Researcher: The target is a cyclic-phosphate processing Receiver domain-containing protein: MIIWLDDLRDPKDYGYPDALWFKTSQKFMDFLDNRSKFYRYVTEWHFDNDLGEGSEMEGYDCLLALEEKLVYGKLPVHDAKLYVHTSNPSAAQKFMLAKESFLKYRITILRNNY

The starting antibody Fv is: VH: QVQLQESGPGLVKPSETLSLTCTVSGFTFSFLHYHWVRQAPGKGLEWLGVIIGTTRRYYNTPFTSRLTISVDTSKNQFSLKLSSVTAADTAVYYCARNKGAAIAHWGQGTLVTVSS VL: EIVLTQSPDFQSVTPKEKVTITCRASQSIGTDLHWYQQKPDQSPKLLIKHASTLQSGIPSRFSGSGSGTDFTLTINSLEAEDAATYYCQQTFSLPNTFGQGTKLEIK

Here is the predicted structure of the unmutated complex.
Amino acid sequence: MIIWLDDLRDPKDYGYPDALWFKTSQKFMDFLDNRSKFYRYVTEWHFDNDLGEGSEMEGYDCLLALEEKLVYGKLPVHDAKLYVHTSNPSAAQKFMLAKESFLKYRITILRNNY
Amino acid sequence: QVQLQESGPGLVKPSETLSLTCTVSGFTFSFLHYHWVRQAPGKGLEWLGVIIGTTRRYYNTPFTSRLTISVDTSKNQFSLKLSSVTAADTAVYYCARNKGAAIAHWGQGTLVTVSS
Amino acid sequence: EIVLTQSPDFQSVTPKEKVTITCRASQSIGTDLHWYQQKPDQSPKLLIKHASTLQSGIPSRFSGSGSGTDFTLTINSLEAEDAATYYCQQTFSLPNTFGQGTKLEIK
Repeated sequence: MIIWLDDLRDPKDYGYPDALWFKTSQKFMDFLDNRSKFYRYVTEWHFDNDLGEGSEMEGYDCLLALEEKLVYGKLPVHDAKLYVHTSNPSAAQKFMLAKESFLKYRITILRNNY
Repeated sequence: QVQLQESGPGLVKPSETLSLTCTVSGFTFSFLHYHWVRQAPGKGLEWLGVIIGTTRRYYNTPFTSRLTISVDTSKNQFSLKLSSVTAADTAVYYCARNKGAAIAHWGQGTLVTVSS
Repeated sequence: EIVLTQSPDFQSVTPKEKVTITCRASQSIGTDLHWYQQKPDQSPKLLIKHASTLQSGIPSRFSGSGSGTDFTLTINSLEAEDAATYYCQQTFSLPNTFGQGTKLEIK
């Protein structure tokens, strides 16, 4: 399963036609809070930081929410990759600072500018 | 839709602890990026600190020894405690929440006076 | 920590004139700069985020520009209701500091 958090980039156009596309932080958080049994099937997470005016949170806030779920044992530990889509250098640095924390839960954070 | 409301005593004695609670309503998920900001009478906005989720707390440098921000997720509340107050801590205190990177949701503010 | 210095501190302005307020950061902050309006006895209100993005419901006479260290808020044709104090805020790094404010009064 591939999770795609991005308000503008259609995952079909990037070779991910079957990704679960979340265009807002609120829809992503609903998935995160209510669909815990599916998390062990996630092999890739794709995060943009700027989620537009329709979102209450940035992609980085969604990353921290995911981390909180891992810390409290609410998500199963699994091998996955987390791709950061932002072209903003300061946003990308924030995501990469979380790299060591996520690695403890077998999630590798990678920068991938589209 | 998101509403924030400050509550707590309006008068605090010097050397005591200022304690405020912010009640958050009109949302369906997580406590990410909740701030406390204050404004002394006739002065500018002063950022005090933030809680991010339930575990991450960051305080402005002058307040690191006196300020505690905490959260009660069961009540949709977060709180401020500022110890050892003086007259310089007299201000309107705002609780606030991000929309995106910026603070878009503000409480109405509550005046706290530090006086004998 | 990043210091934001606004200019001017105070300005008395005639309606329909153009008003320019500046904010200077002590180091580069990219476009992580936001503008707020605060009327007397009210909470701050977000006007512009990321230096130039006008918020929904804010009149189009407001605009923002800049990047790096120098930022500008512009009110193109001032209305009487724009009498307020204006603050810049940076979110590039913690603590998320505010400028000292710029008070606008209407003549």

What is the site like?

Modeller: It combines an acidic loop, including Glu53, Glu56 and Met57, with a helical surface where Asp61, Glu67 and Glu68 lie among Leu64, Ala65, Val71 and Tyr72. Target residues are unprefixed; H: and L: mark the binder's heavy and light chains, each numbered sequentially. All structures and outcomes here are computed, not measured.

Researcher: How would H:glycine 53 to arginine change engagement with the target?

Modeller: It greatly weakens predicted engagement. H:Gly53, in CDR-H2, just brushes Glu68, and the mutant has no reliable pose. Despite the nearby acid, there may be no room for arginine.

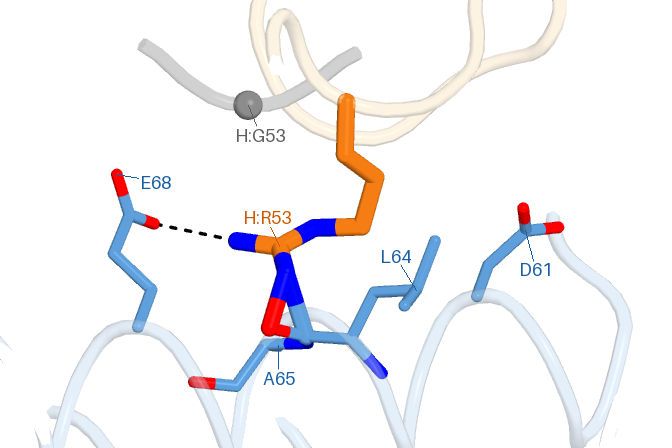
H:glycine 53 to arginine, old residue gray and new orange, with target residues Asp61, Leu64, Ala65 and Glu68 in blue. Throughout, dashed lines are the polar contacts of just the one model drawn; some don't hold up in repeat predictions, and the text doesn't count them.

Researcher: How does H:serine 30 to leucine plus H:leucine 32 to tyrosine compare with the incumbent, our best design so far?

Modeller: Predicted binding is far weaker. In CDR-H1, H:Ser30 grazes Met29 and H:Leu32 rests against Met57. The mutant cannot be placed confidently; added bulk may crowd the loop, but neither substitution can be blamed alone.

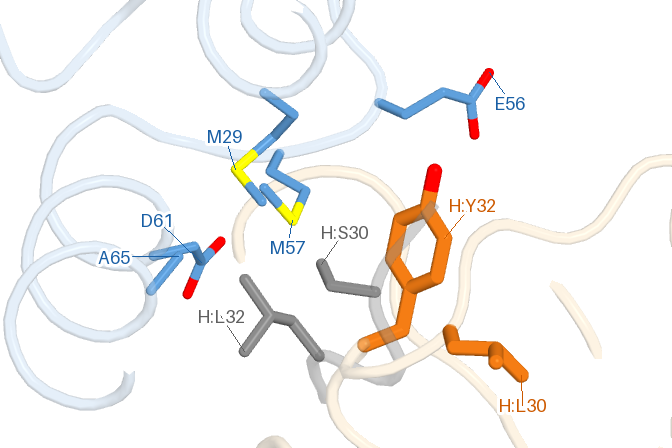
H:serine 30 to leucine and H:leucine 32 to tyrosine, with Met29 and Met57.

Researcher: True or false: with H:threonine 54 to serine, binding falls short of the incumbent's.

Modeller: True, it is predicted to bind less well. H:Thr54 hydrogen-bonds to Glu68. Serine keeps the hydroxyl, yet the pose becomes uncertain, suggesting that threonine's methyl helps orient it.

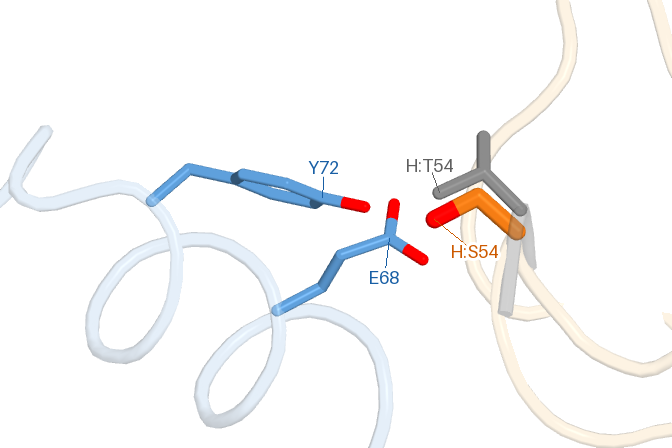
H:threonine 54 to serine, overlaid on the incumbent's pose, with Glu68 and Tyr72.

Researcher: Does H:arginine 56 to phenylalanine improve binding, or is it a liability?

Modeller: It's a large predicted liability. H:Arg56 lies against Leu64 and forms a salt bridge with Glu67. No dependable pose emerges, plausibly because a neutral ring cannot replace that charge pairing.

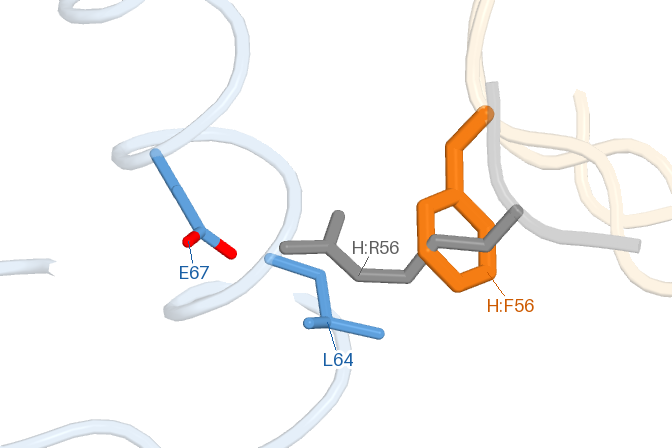
H:arginine 56 to phenylalanine, with Leu64 and Glu67.

Researcher: How would H:leucine 32 to glycine change engagement?

Modeller: It greatly strengthens predicted engagement, and this mutant becomes the incumbent. Glycine only skims Met57, but neighbouring H:Phe31 now packs against it, while L:Phe92 loses contact with Ser90. Removing leucine may let the aromatic ring settle onto the target.

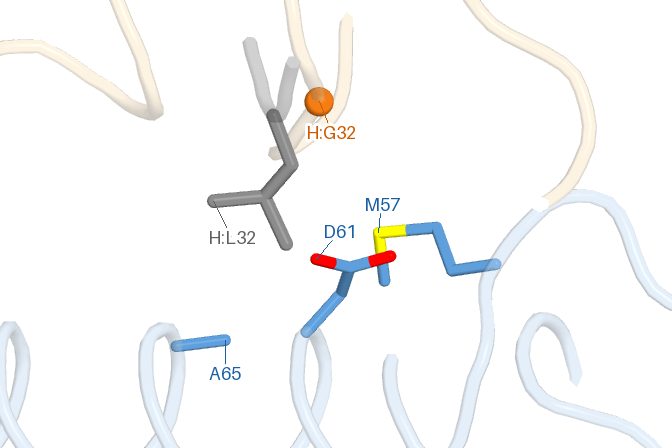
H:leucine 32 to glycine, with Met57, Asp61 and Ala65.

Researcher: Describe binding with H:tyrosine 34 to glutamate, relative to this incumbent.

Modeller: It is modelled as far weaker. H:Tyr34 has no consistent target contact and the mutant's pose is unresolved, so contacts don't explain this. The ring may support the binder's own fold.

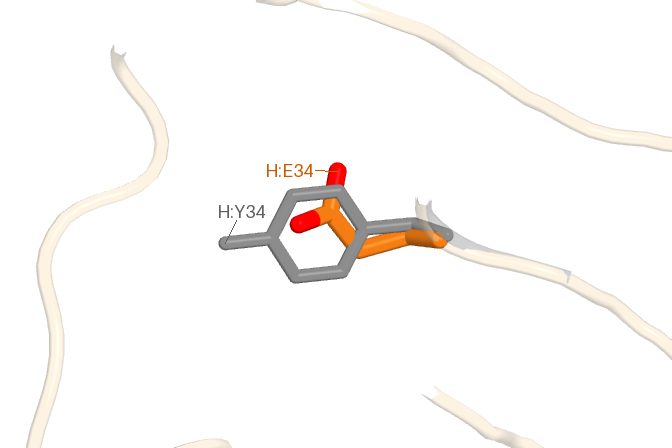
H:tyrosine 34 to glutamate, overlaid on the incumbent's pose.

Researcher: True or false: H:arginine 56 to valine reduces binding.

Modeller: True, predicted binding drops sharply, and no convincing pose remains. Like phenylalanine, valine cannot form the Glu67 salt bridge, so hydrophobicity beside Leu64 seems insufficient.

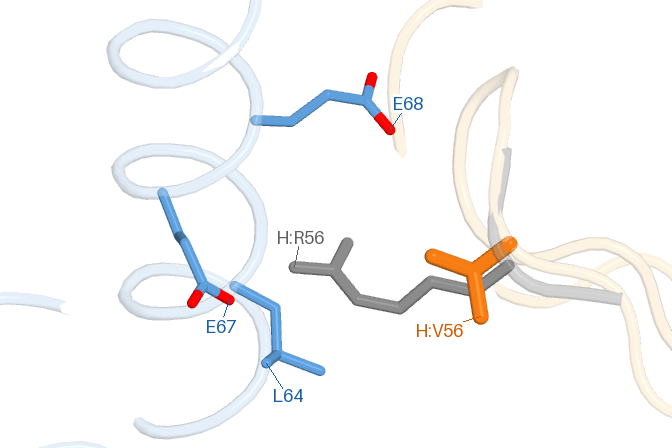
H:arginine 56 to valine, overlaid on the incumbent's pose, with Leu64, Glu67 and Glu68.

Researcher: Is H:glycine 53 to glutamine with H:lysine 99 to leucine an improvement or a liability?

Modeller: A severe liability, by prediction. H:Lys99, in CDR-H3, hydrogen-bonds to the Glu53 backbone and leans on Glu56. Leucine's side chain offers neither charge nor hydrogen bonds, and glutamine may crowd Glu68. Either could explain why the mutant lacks a clear pose.

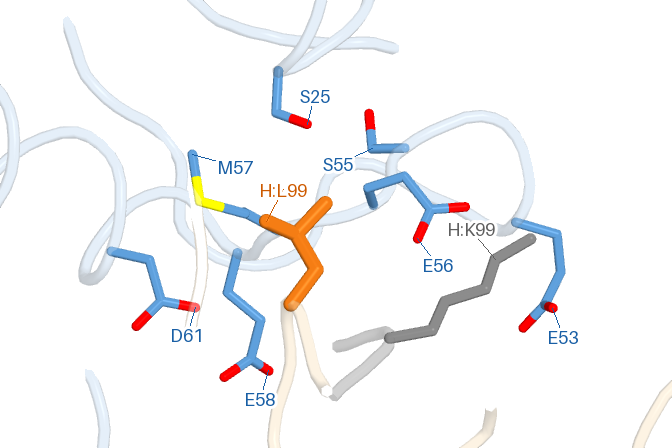
H:lysine 99 to leucine, overlaid on the incumbent's pose, with Glu53 and Glu56.

Researcher: What would H:phenylalanine 31 to valine do to engagement?

Modeller: It weakens computed engagement greatly. The ring spans Met57, Leu64, Ala65 and Glu68. The mutant's placement is uncertain, and valine is probably too short to cover that patch.

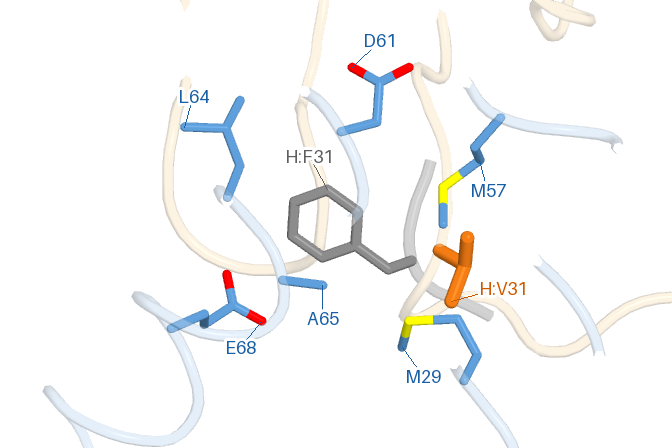
H:phenylalanine 31 to valine, overlaid on the incumbent's pose, with Met57, Leu64, Ala65 and Glu68.

Researcher: How does H:isoleucine 52 to tyrosine compare with the incumbent?

Modeller: It is expected to bind much more weakly. H:Ile52 lightly touches Leu64 and Glu68. The mutant finds no trustworthy pose, perhaps because tyrosine overfills the space beside the helix.

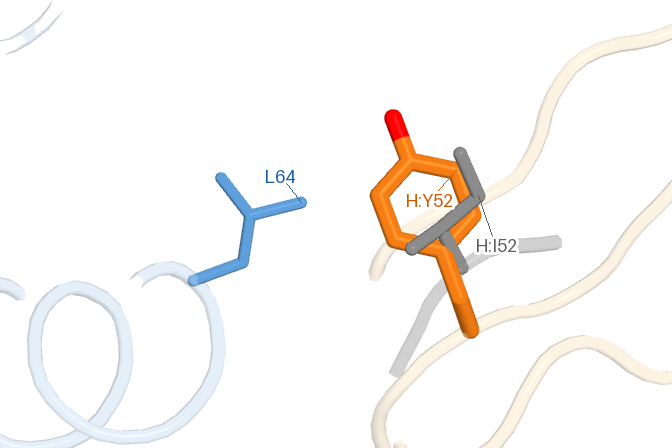
H:isoleucine 52 to tyrosine, with Leu64.

Researcher: True or false: H:glycine 53 to glutamate plus H:histidine 105 to lysine reduces binding.

Modeller: True, and by a wide predicted margin. H:His105 hydrogen-bonds to Glu56 in the incumbent, whereas the mutant cannot be positioned reliably. Glutamate might crowd or repel Glu68, or lysine might disturb that bond; their effects aren't separated.

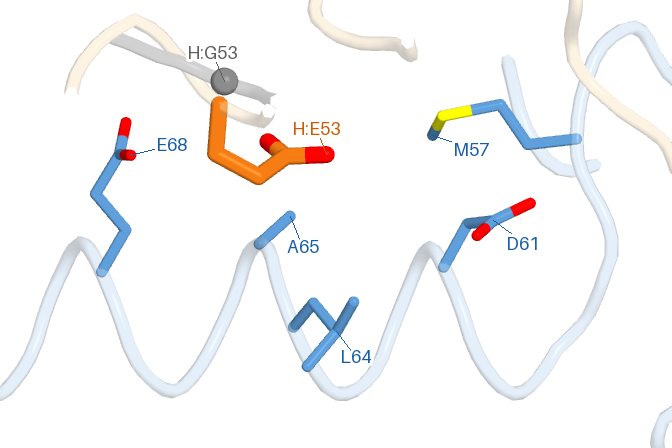
H:glycine 53 to glutamate, overlaid on the incumbent's pose, with Leu64, Ala65 and Glu68.

Researcher: Does H:glycine 53 to histidine with H:threonine 54 to asparagine help or hurt?

Modeller: It hurts predicted binding badly. H:Thr54 holds Glu68 through backbone and side-chain hydrogen bonds, with H:Gly53 close alongside. The mutant's pose is unclear, and either substitution could disrupt this snug arrangement.

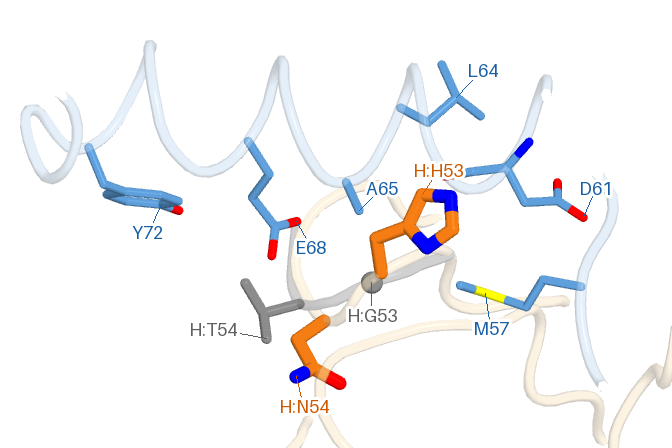
H:glycine 53 to histidine and H:threonine 54 to asparagine, overlaid on the incumbent's pose, with Glu68 and Tyr72.

Researcher: How would H:histidine 33 to arginine plus H:threonine 55 to isoleucine change engagement?

Modeller: The pair strengthens predicted engagement, and both are carried forward. Where histidine hydrogen-bonds to Asp61, H:Arg33 packs against it and forms a salt bridge. Where threonine meets only Tyr72, H:Ile55 also reaches Glu68 and Val71. Charge pairing, broader packing or both could be responsible.

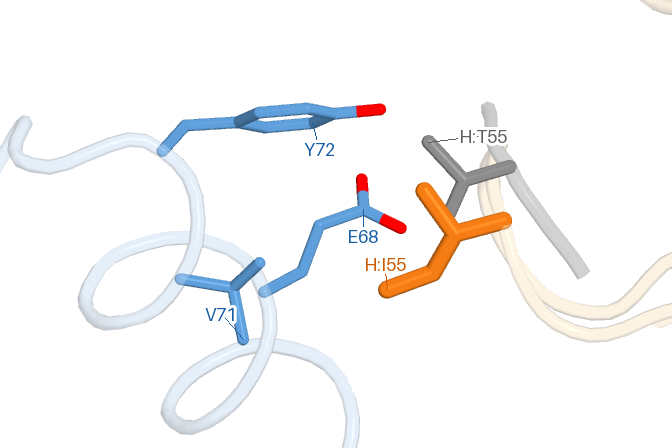
H:threonine 55 to isoleucine, with Glu68, Val71 and Tyr72.

Researcher: Describe binding with L:leucine 94 to glutamate, relative to that incumbent.

Modeller: It is predicted to be tighter, so this becomes the incumbent. Neither residue at this CDR-L3 position steadily touches the target. Elsewhere, L:Phe92 regains Ser90 and H:His105 loses its hydrogen bond to Glu56, but these shifts don't clearly explain the gain.

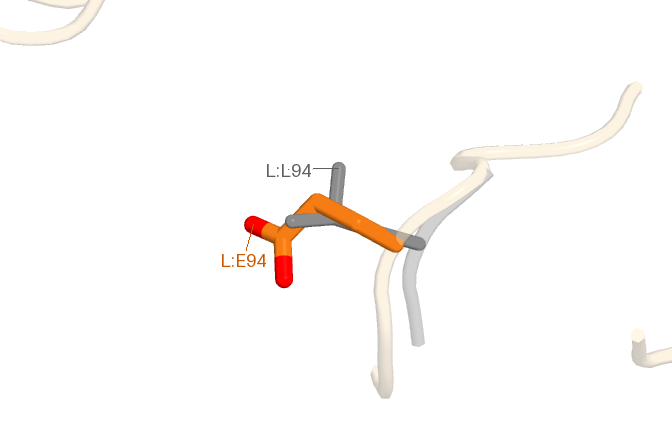
L:leucine 94 to glutamate in close-up.

Researcher: True or false: with H:phenylalanine 31 to leucine, binding falls short of the incumbent's.

Modeller: True, modelled binding is far weaker. Leucine contacts Met29 instead of Met57, Leu64, Ala65 and Glu68. H:Thr54 also loses a hydrogen bond to Tyr72, and the restored bond between H:His105 and Glu56 apparently cannot compensate.

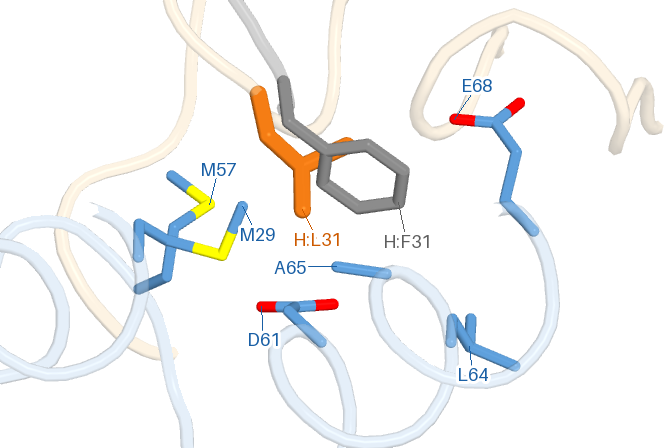
H:phenylalanine 31 to leucine, with Met29, Met57, Leu64, Ala65 and Glu68.

Researcher: Is H:phenylalanine 29 to histidine with H:glycine 32 to valine an improvement or a liability?

Modeller: It's a predicted liability. H:His29 meets Met29, where phenylalanine has no lasting contact, while H:Val32 loses glycine's faint contact with Met57. Branched valine may strain the loop, though histidine could also contribute.

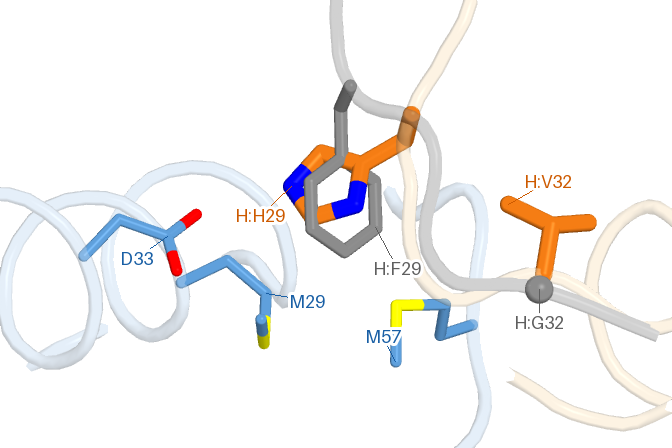
H:phenylalanine 29 to histidine and H:glycine 32 to valine, with Met29, Asp33 and Met57.

Researcher: How would H:phenylalanine 31 to methionine change engagement?

Modeller: It greatly weakens predicted engagement. Methionine keeps Met57, Leu64 and Ala65 but loses Glu68. Taken with valine and leucine, this suggests that the patch prefers a broad, rigid ring.

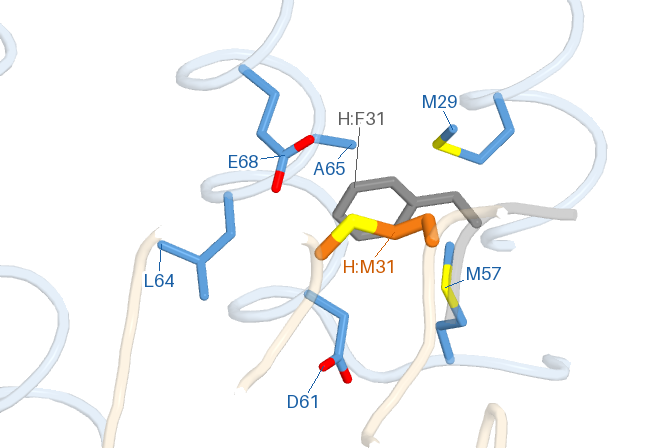
H:phenylalanine 31 to methionine, with Met57, Leu64, Ala65 and Glu68.

Researcher: Which design is best overall?

Modeller: The one combining H:leucine 32 to glycine, H:histidine 33 to arginine, H:threonine 55 to isoleucine and L:leucine 94 to glutamate. It is predicted to bind far better than the start, with a confidently modelled interface.

Its sequence is: VH: QVQLQESGPGLVKPSETLSLTCTVSGFTFSFGRYHWVRQAPGKGLEWLGVIIGTIRRYYNTPFTSRLTISVDTSKNQFSLKLSSVTAADTAVYYCARNKGAAIAHWGQGTLVTVSS VL: EIVLTQSPDFQSVTPKEKVTITCRASQSIGTDLHWYQQKPDQSPKLLIKHASTLQSGIPSRFSGSGSGTDFTLTINSLEAEDAATYYCQQTFSEPNTFGQGTKLEIK

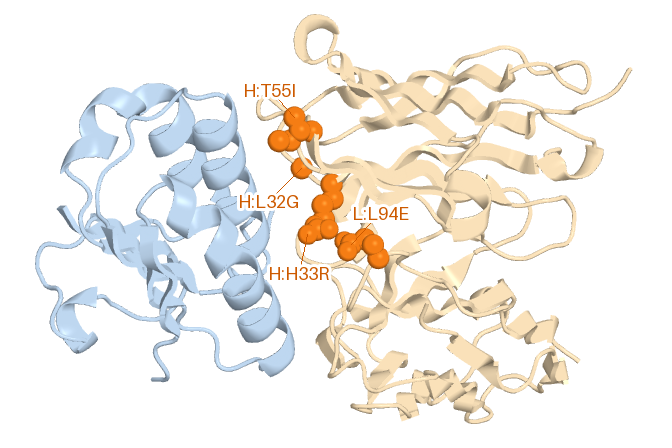
The final complex, target pale blue and binder pale orange, with side chains that differ from the start as orange spheres.

Researcher: What does this target want from a binder?

Modeller: On the helical surface, the predictions favor an aromatic H:Phe31 beside a minimal H:Gly32, H:Ile52 against Leu64, and H:Thr54 hydrogen-bonding to Glu68 and Tyr72. They also favor, as a pair, positive H:Arg33 at Asp61 and hydrophobic H:Ile55 at Val71 and Tyr72.

Other acids are likewise met by positive side chains: Glu67 by H:Arg56, Glu56 by H:Arg97, and Glu53 by the framework's L:Lys49. H:Lys99 and H:Gly100 hydrogen-bond to the target loop's backbone, while L:Asp32 and L:Phe92 engage Ser90.

The predictions argue against nonaromatic replacements for H:Phe31, hydrophobic replacements for H:Arg56, an acid in place of H:Tyr34, trimming H:Thr54, and extra bulk at H:Gly32, H:Ile52 or H:Gly53.